Q: The target is a MaoC-like domain-containing protein from Alphaproteobacteria: MTPSTKLYFEDIEAGMTFTTGSITIDATEIRSFARKFDPQPYHLDREAADASLFGGLCASGWHVCALMMRMLSDCLDDAGFVMLGNDNVPWLQWRMPVFENDVLRATVSVADCVADHQDGDTAQDDQAGDVVCDVTVLNQADKKVMILNTVLRVARRTAGASTGGQTS

The starting nanobody, numbered sequentially along its chain, is: QVKLEESGGGLVQAGRSLRLSCAASEHLSSNYIMGWFRQAPGKERESVAVIFGAEGVTSYADSVKGRFTISRDNAKKTLYLQMNSLKPEDTAVYYCAAVRLAFPGDISWGQGTQVTVSS

The predicted pose of the binder on its target:
């Protein structure tokens, strides 16, 4: 029986992959988010959406980002990443609409691990490394709906004695 | 701002075929949605066919399913609409359109090309 294992920076290497759980999005959630944050006709009204270039009621791209973040966060927690932060999202691209009743999941691929964070010569820079991840959000037909690169700040094991009592 | 120019319209007998082309002034990235709309006299503009560039997914109006096919050739910067088994009801000005998938902003429209289907 494998115990719950924490993944420190030193335990992570390029080529590692993770798959998130799935989330189904419905029309009520699509309209609720859009009413607050992105009130475009094609995110709110089915008739307008059918007449648009999208061709159907679809989620705001920013709603897809929020769903991705929830899937990513749960996945990293389950995998045991000792996260100190998420410093940067260098790029993000929406690839196709997310329609009501779509089922989303994501794959996470470690693209690079950068040991020396050179923003400064402080002890804080020695407590973490950067894990560069490529994230692909897929629908139920295995089509890419969104892709992004994100930089995770993950604790070092060598700082693990001090990190073991640390809470954020 | 991308410029779009339609061609291939004309007068055609019912039951025949026609292929529309839409030339783009610049290479459109895979994050564009492209499509064909049409507007018959006295009617509102309606969606005919849409292609989602990056993944190649297509969608069609019910009235044209099985008869029309949308496609694109990225190397030629061209969107196509193959229109088979044409009916008089297909008579309209056909417009090419493109928009970015996220932060759509302004839709880029072509000038339109007339298709007239005679019985």
């Amino acid at each position: 029986m494998t115990p719950s294992t924490k993944l420190y920076f030193e335990d992570i290497e390029a080529g590692m992959t993770f798959t998130t759980g799935s989330i189904t999005i419905d029309a009520t959630e699509i309209r609720s988010f859009a009413r607050k944050f992105d009130p475009q006709p094609y995110h709110l009204d089915r008739e307008a959406a059918d007449a648009s270039l999208f061709g159907g009621l679809c989620a705001s791209g920013w709603h897809v980002c929020a769903l991705m973040m929830r899937m990513l966060s749960d996945c990293l927690d389950d995998a045991g990443f000792v996260m100190l932060g998420n410093d940067n999202v260098p790029w993000l691209q929406w690839r196709m609409p997310v329609f009501e009743n779509d089922v989303l999941r994501a794959t996470v691929s470690v693209a690079d691990c950068v040991a020396d964070h050179q923003d400064g010569d402080t002890a804080q820079d020695d407590q973490a490394g950067d894990v560069v991840c490529d994230v692909t959000v897929l629908n139920q037909a295995d089509k890419k709906v969104m892709i992004l690169n994100t930089v995770l700040r993950v604790a070092r094991r060598t700082a693990g004695a001090s990190t073991g009592g640390q809470t954020s | 701002q991308v410029k779009l120019e339609e061609s291939g319209g004309g007068l055609v007998q019912a039951g025949r075929s026609l292929r529309l082309s839409c030339a783009a002034s610049e290479h459109l990235s895979s994050n564009y949605i492209m499509g064909w709309f049409r507007q018959a006299p006295g009617k509102e503009r309606e969606s005919v066919a849409v292609i989602f560039g990056a993944e190649g997914v297509t969608s069609y109006a019910d009235s044209v399913k099985g008869r029309f096919t949308i496609s694109r050739d990225n190397a030629k910067k061209t969107l196509y609409l193959q229109m088979n088994s044409l009916k008089p009801e297909d008579t309209a000005v056909y417009y090419c359109a493109a928009v970015r998938l996220a932060f759509p902003g302004d839709i880029s429209w072509g000038q339109g090309t007339q298709v007239t289907v005679s019985s």

A: All structures and binding outcomes here are predictions drawn from modelled interfaces, not measurements.

Q: Is glycine in place of both the binder's Ala54 and Ala102 a predicted gain or loss for binding?

A: Seemingly a gain, and this becomes the running best. In CDR2, Ala54 only grazes target Arg95, whereas Gly54 hydrogen-bonds to it through the backbone. In CDR3, Ala102's packing on target Trp94 gives way to a backbone hydrogen bond with target Trp62. Dropping the methyl groups may let both loops settle closer, although binder Phe52 and Pro104 lose contact with target Phe54.

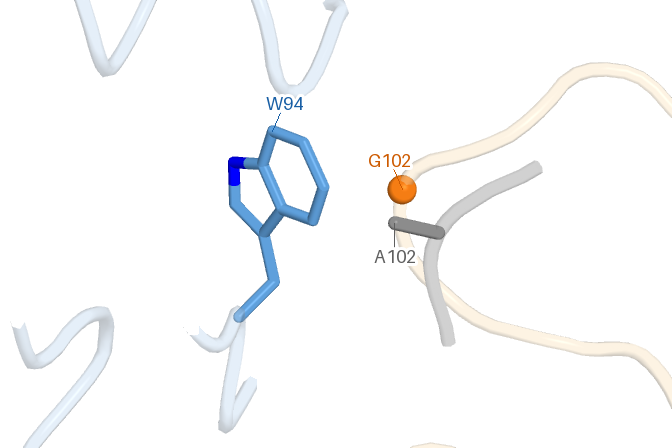
Glycine in place of Ala102 near Trp94, with the old side chain gray, the new orange and the target blue. Dashes in these pictures mark polar contacts in a single prediction; the text counts only contacts that most of the models share.

Q: With methionine in place of Ile33 and tryptophan in place of Phe52, is the binder predicted to hold more strongly?

A: No, it appears to bind more weakly, with no reliable pose. Ile33 in CDR1 rests against target Leu53, Phe54 and Pro97, and Phe52 in CDR2 against target Met96 and Pro97. The replacements stay hydrophobic, so shape may be the difficulty.

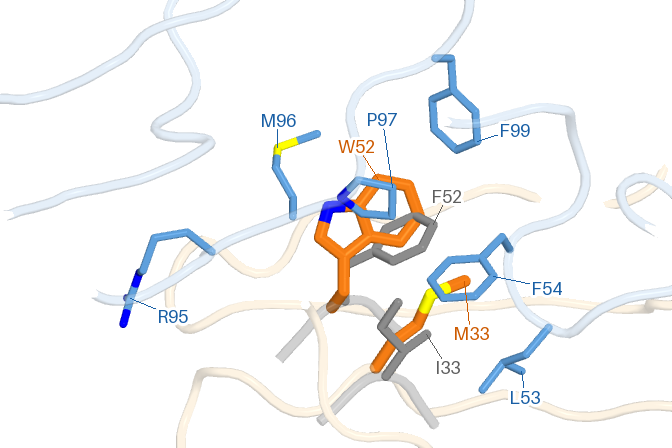
Methionine in place of Ile33 and tryptophan in place of Phe52, by target Leu53, Phe54, Met96 and Pro97.

Q: Is predicted binding worse or better with serine in place of Leu101 and alanine in place of both Gly102 and Pro104?

A: Far worse, and the binder's placement becomes uncertain. Leu101 in CDR3 lies along the target from Trp94 to Pro97, a stretch that small, polar serine probably cannot cover. Gly102's hydrogen bond to target Trp62 may also suffer, while Pro104 has only faint contacts to lose.

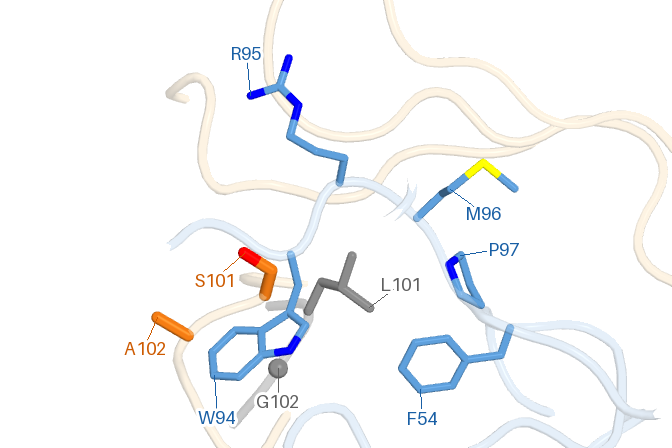
Serine in place of Leu101 and alanine in place of Gly102, by target Phe54 and Trp94 through Pro97.

Q: Would you expect a gain or a loss from aspartate in place of the binder's Ser30 and valine in place of Ile107?

A: A predicted gain, and both substitutions join the running best. Ser30 in CDR1 hydrogen-bonds to target Gln93 and Arg95; negatively charged Asp30 instead forms a salt bridge with that arginine. Val107 brushes target Leu53, where Ile107 has no steady contact, and binder Val99 loses target Phe54. The charge pairing is the likelier benefit, though it is not isolated.

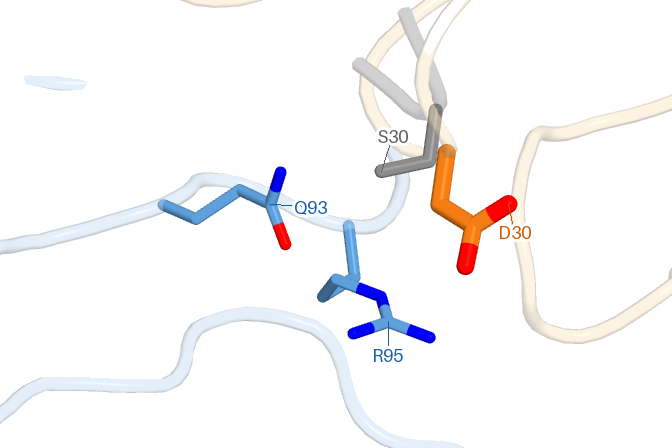
Aspartate in place of Ser30, by target Gln93 and Arg95.

Q: Is the candidate with glutamate in place of Gly35 and alanine in place of Gly102 predicted to bind more strongly?

A: No, it appears far weaker and finds no convincing pose. Gly35 in CDR1 just reaches target Leu53, so glutamate may force bulk and charge against a hydrophobic spot. Gly102 lightly touches target Trp62 and Trp94, but the starting design accommodates alanine there, making glutamate the stronger suspect.

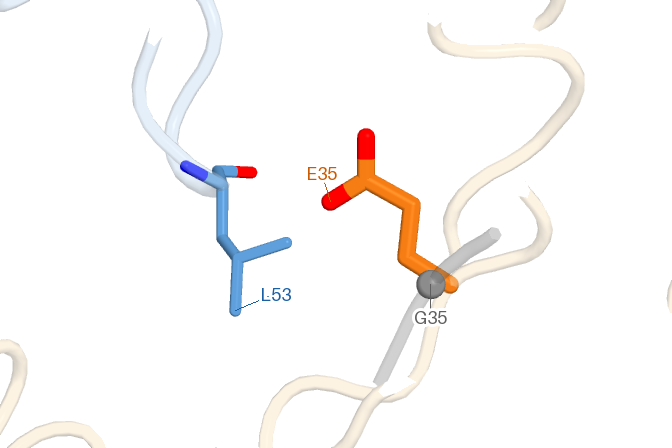
Glutamate in place of Gly35, by target Leu53.

Q: Is modelled binding worse or better with alanine in place of Asp30, leucine in place of Ala97 and valine in place of Leu101?

A: Much worse, with no dependable pose. Alanine cannot keep the salt bridge to target Arg95. The binder's Ala97 already packs against target Leu53, so leucine may crowd it, while valine may be too short for Leu101's patch of target Phe54 and Trp94 through Pro97.

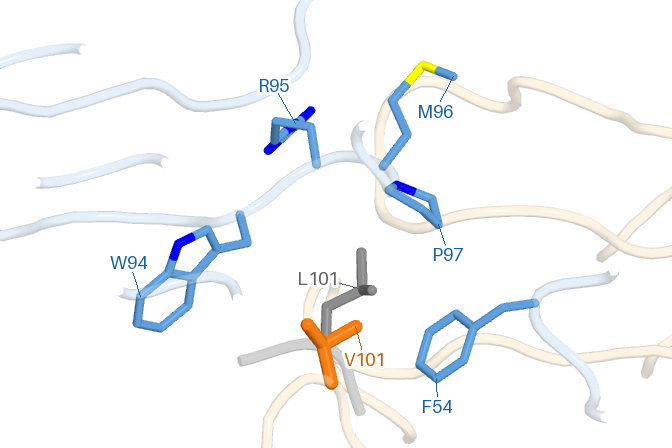
Valine in place of Leu101, by target Phe54 and Trp94 through Pro97.

Q: Do phenylalanine in place of Asn31, alanine in place of Gly35 and serine in place of Phe52 make a predicted gain or loss?

A: Seemingly a large loss, leaving the pose unresolved. Asn31 in CDR1 sits against polar target Gln93, which may suit a bulky ring poorly. Alanine adds volume near target Leu53, and serine removes the ring resting on target Pro97. Any of these could contribute.

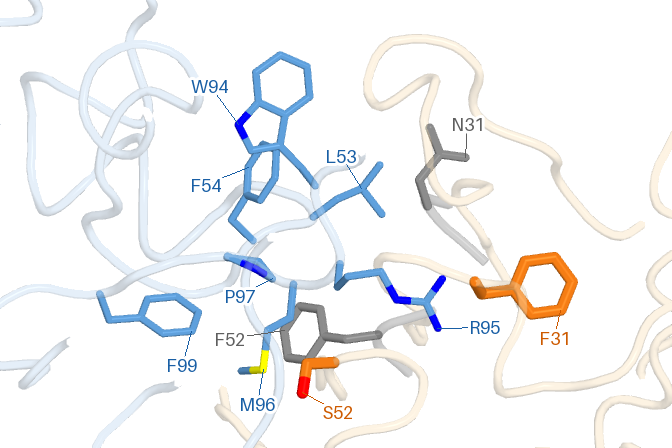
Phenylalanine in place of Asn31 and serine in place of Phe52, by target Trp94 through Pro97 and Phe99.

Q: Is stronger binding predicted with serine in place of Phe52, methionine in place of Gly102 and histidine in place of Pro104?

A: No, it appears weaker, despite new contacts. Met102 packs against target Gly61, Trp62 and Trp94, beyond glycine's light touch. His104 hydrogen-bonds to target Asp38 and Tyr42, which proline only skims. Ser52, however, hardly reaches target Met96 and Pro97, and that lost hydrophobic packing may outweigh the additions.

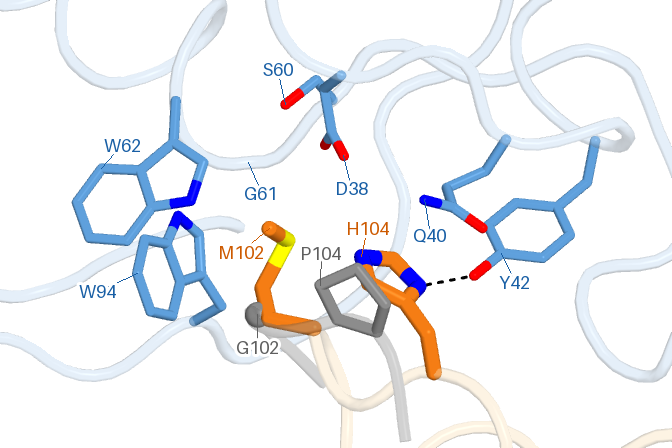
Methionine in place of Gly102 and histidine in place of Pro104, by target Asp38, Tyr42, Trp62 and Trp94.

Q: Is predicted binding worse or better with threonine in place of Asp30 and arginine in place of both Phe52 and Ala97?

A: Far worse, and no trustworthy pose emerges. Threonine gives up the charge pairing with target Arg95. The arginines put long, charged side chains where the binder meets target Pro97 and Leu53, nonpolar surfaces that probably cannot compensate for burying them.

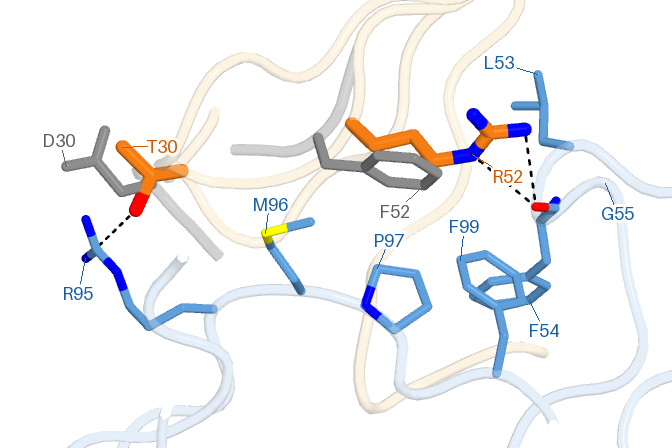
Threonine in place of Asp30 and arginine in place of Phe52, by target Leu53 and Arg95 through Pro97.

Q: Are valine in place of Gly53, leucine in place of Val99 and proline in place of Gly105 a predicted gain or loss for the binder?

A: Seemingly a gain, and all three enter the running best. In CDR3, Val99 contacts target Leu53, while the longer Leu99 also reaches target Phe54, plausibly filling that hydrophobic patch better. Pro105 newly grazes target Tyr42 and may stiffen the loop; binder position 53 has no steady contact either way. Binder Glu55 gains a hydrogen bond to target Lys144's backbone and Asp30 packs against target Arg95, though Leu101 loses target Pro97.

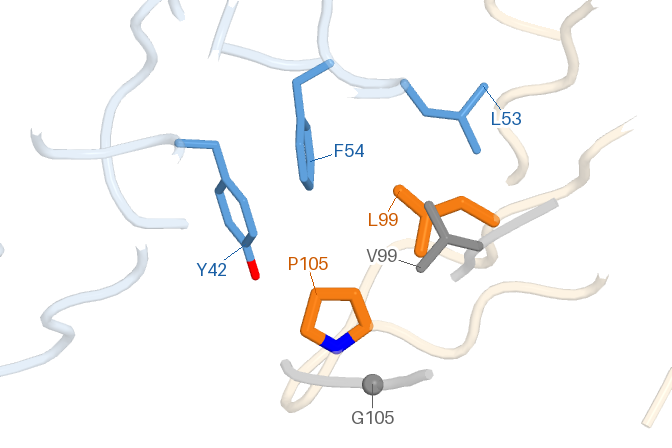
Leucine in place of Val99 and proline in place of Gly105, by target Tyr42, Leu53 and Phe54.

Q: With serine in place of both Asp30 and Leu101, and valine in place of Leu99, is the binder predicted to hold more strongly?

A: No, it appears much weaker and cannot be placed reliably. Ser30 forfeits the salt bridge to target Arg95, and Val99 shortens the reach toward target Phe54. Both occur in the starting design, so suspicion falls mainly on losing Leu101's packing with target Phe54 and Trp94 through Met96.

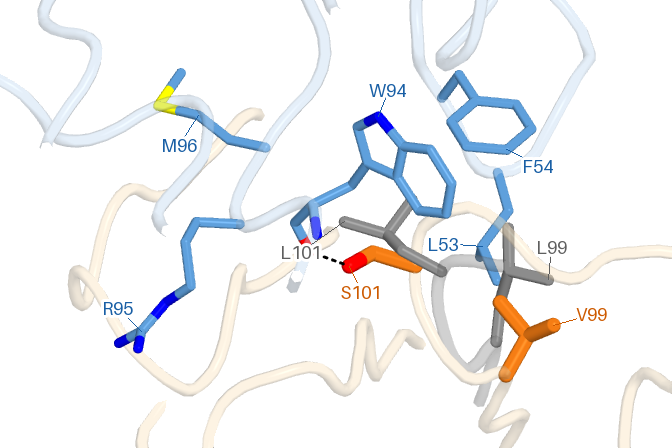
Serine in place of Leu101 and valine in place of Leu99, by target Leu53, Phe54 and Trp94 through Met96.

Q: Is modelled binding worse or better with proline in place of Phe103 and phenylalanine in place of Pro104?

A: Better, and this becomes the running best. Phe103 packs against target Trp62 alone, whereas Pro103 meets both Trp62 and Trp94; proline rings often sit well on aromatic faces. Position 104 makes no steady contact before or after, but binder Pro105 now rests on target Phe54, suggesting a better-seated CDR3.

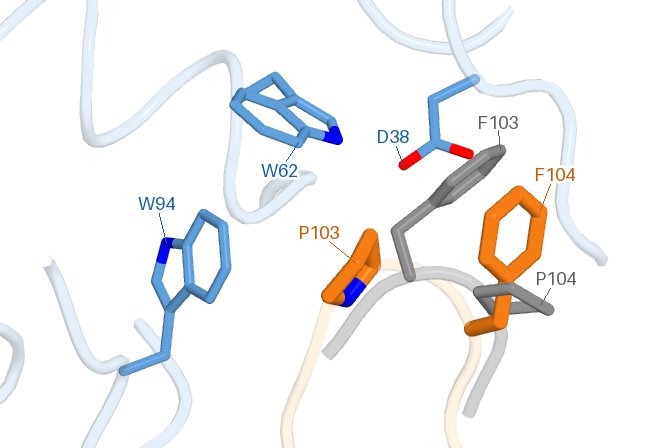
Proline in place of Phe103 and phenylalanine in place of Pro104, by target Asp38, Trp62 and Trp94.

Q: Would you predict a gain or a loss from valine in place of Ala98, arginine in place of Leu101 and glutamate in place of Gly102?

A: Seemingly a large loss. Arg101 keeps only target Trp94 from leucine's broad patch. Glu102 packs against target Gly61 and Trp94 but approaches target Asp38, probably causing repulsion. Val98, like alanine, just brushes target Leu53. Binder Asp30, Asn31 and Ile33 also shed packing, and a new salt bridge from binder Glu55 to target Arg95 apparently cannot compensate.

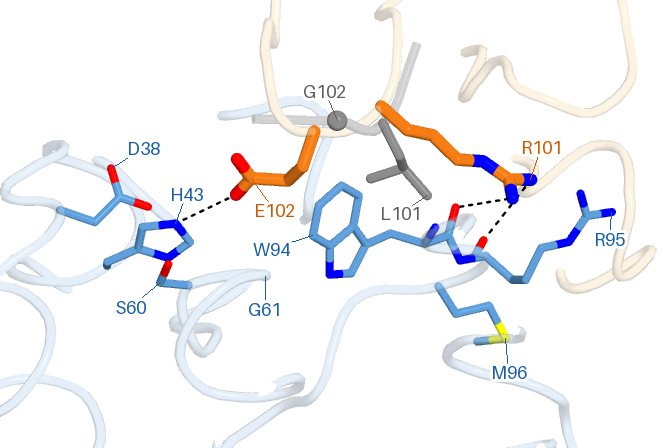
Arginine in place of Leu101 and glutamate in place of Gly102, by target Asp38, Gly61 and Trp94 through Met96.

Q: Is the candidate with phenylalanine in place of Val50 and lysine in place of Leu101 predicted to bind more strongly?

A: No, it appears far weaker, with no settled pose. Val50 in CDR2 lightly touches target Leu53, and a ring may not fit there. Lysine brings a positive charge to Leu101's largely hydrophobic site, beside the similarly charged target Arg95.

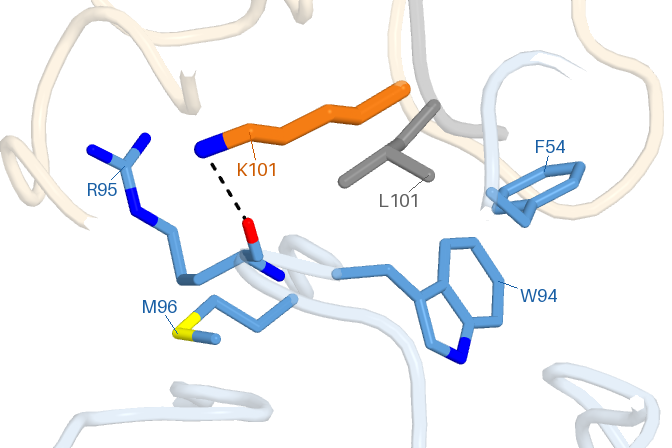
Lysine in place of Leu101, by target Phe54 and Trp94 through Met96.

Q: Is predicted binding worse or better with glutamine in place of Arg100 and leucine in place of Asp106?

A: Neither; it is about unchanged, so the running best stays. These CDR3 positions make no steady target contact before or after, which may explain their tolerance. Binder Val50 and Val107 gain packing on target Leu53, while Pro103 loses target Trp94.

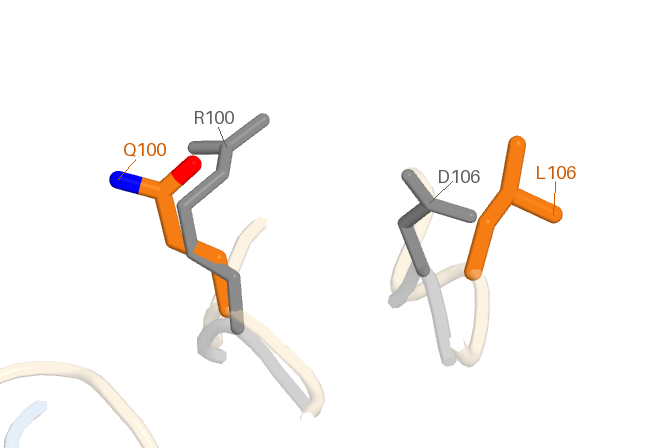
Glutamine in place of Arg100 and leucine in place of Asp106, with no target residue close enough to draw.

Q: Are tryptophan in place of Asp30 and isoleucine in place of Phe52 a predicted gain or loss?

A: Seemingly a wash, and neither is kept. Trp30 trades the salt bridge for packing against target Gln93 and Arg95, while binder Glu55 now pairs with that arginine, perhaps offsetting the loss. Ile52 retains target Met96 and Pro97 but misses Phe99. Binder Asn31, Ile33 and Glu55 each lose some packing.

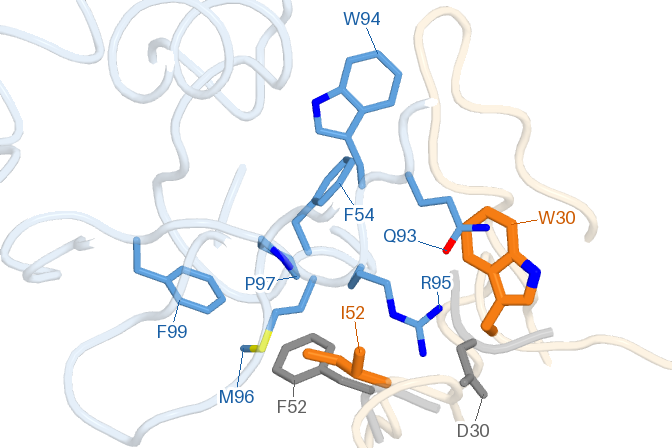
Tryptophan in place of Asp30 and isoleucine in place of Phe52, by target Gln93, Arg95, Met96, Pro97 and Phe99.

Q: Is stronger binding predicted with glutamine in place of Asp30 and valine in place of Phe52?

A: No, it appears comparable, and the running best stands. Gln30 lies against target Arg95 without a salt bridge, and Val52 keeps target Met96 but loses Pro97 and Phe99. The contacts do not explain why these losses cost so little.

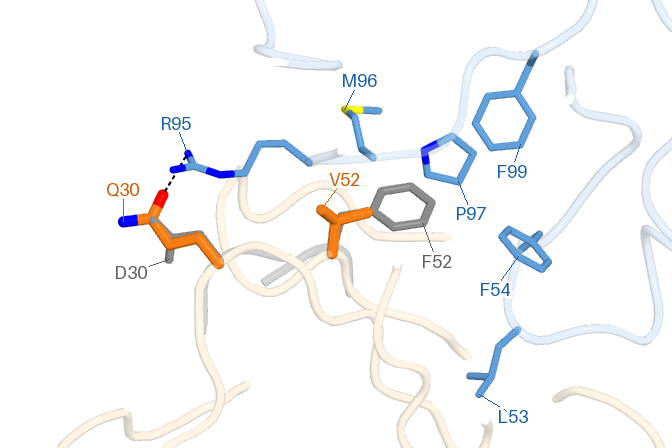
Glutamine in place of Asp30 and valine in place of Phe52, by target Arg95 through Pro97 and Phe99.

Q: Which design comes out best overall?

A: The one carrying Asp30, Val53, Gly54, Leu99, Gly102, Pro103, Phe104, Pro105 and Val107. It is predicted to bind far better than the start, with a confidently modelled interface.

Its sequence is: QVKLEESGGGLVQAGRSLRLSCAASEHLSDNYIMGWFRQAPGKERESVAVIFVGEGVTSYADSVKGRFTISRDNAKKTLYLQMNSLKPEDTAVYYCAALRLGPFPDVSWGQGTQVTVSS

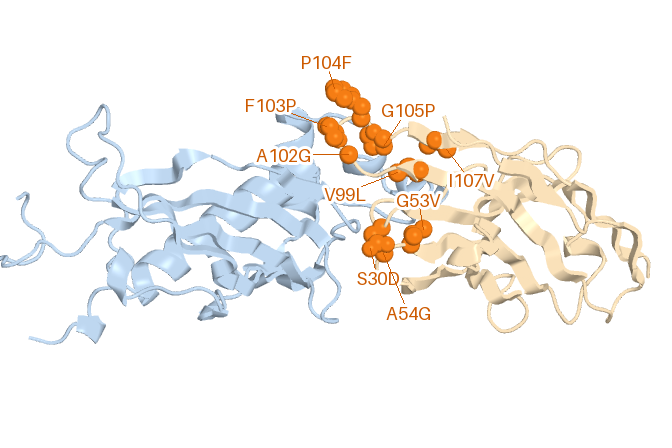
The final complex, with the target pale blue, the binder pale orange and side chains that differ from the start as orange spheres.

Q: What does this target want from a binder?

A: The predictions favor hydrophobic side chains of the right size. Target Leu53 and Phe54 are covered by binder Ile33, Phe37, Ala97, Leu99 and Pro105. Binder Leu101 spans target Phe54 and Trp94 through Met96; every candidate replacing it fares far worse, though always alongside other substitutions. Binder Pro103 suits target Trp62 and Trp94, preferably with glycine before it.

Near target Met96 and Pro97, binder position 52 favors phenylalanine, isoleucine or valine; candidates with tryptophan, serine or arginine there fall behind. At the edge, binder Asp30 pairs with target Arg95, although candidates with tryptophan or glutamine there hold level, and binder Glu55 and Val57 cover target Met96 and Lys143. Binder positions 100 and 106 look tolerant.

The predictions argue against shrinking Leu101, enlarging the binder's Gly35 or Ala97, burying charge against the hydrophobic patches, and placing an acidic side chain near target Asp38.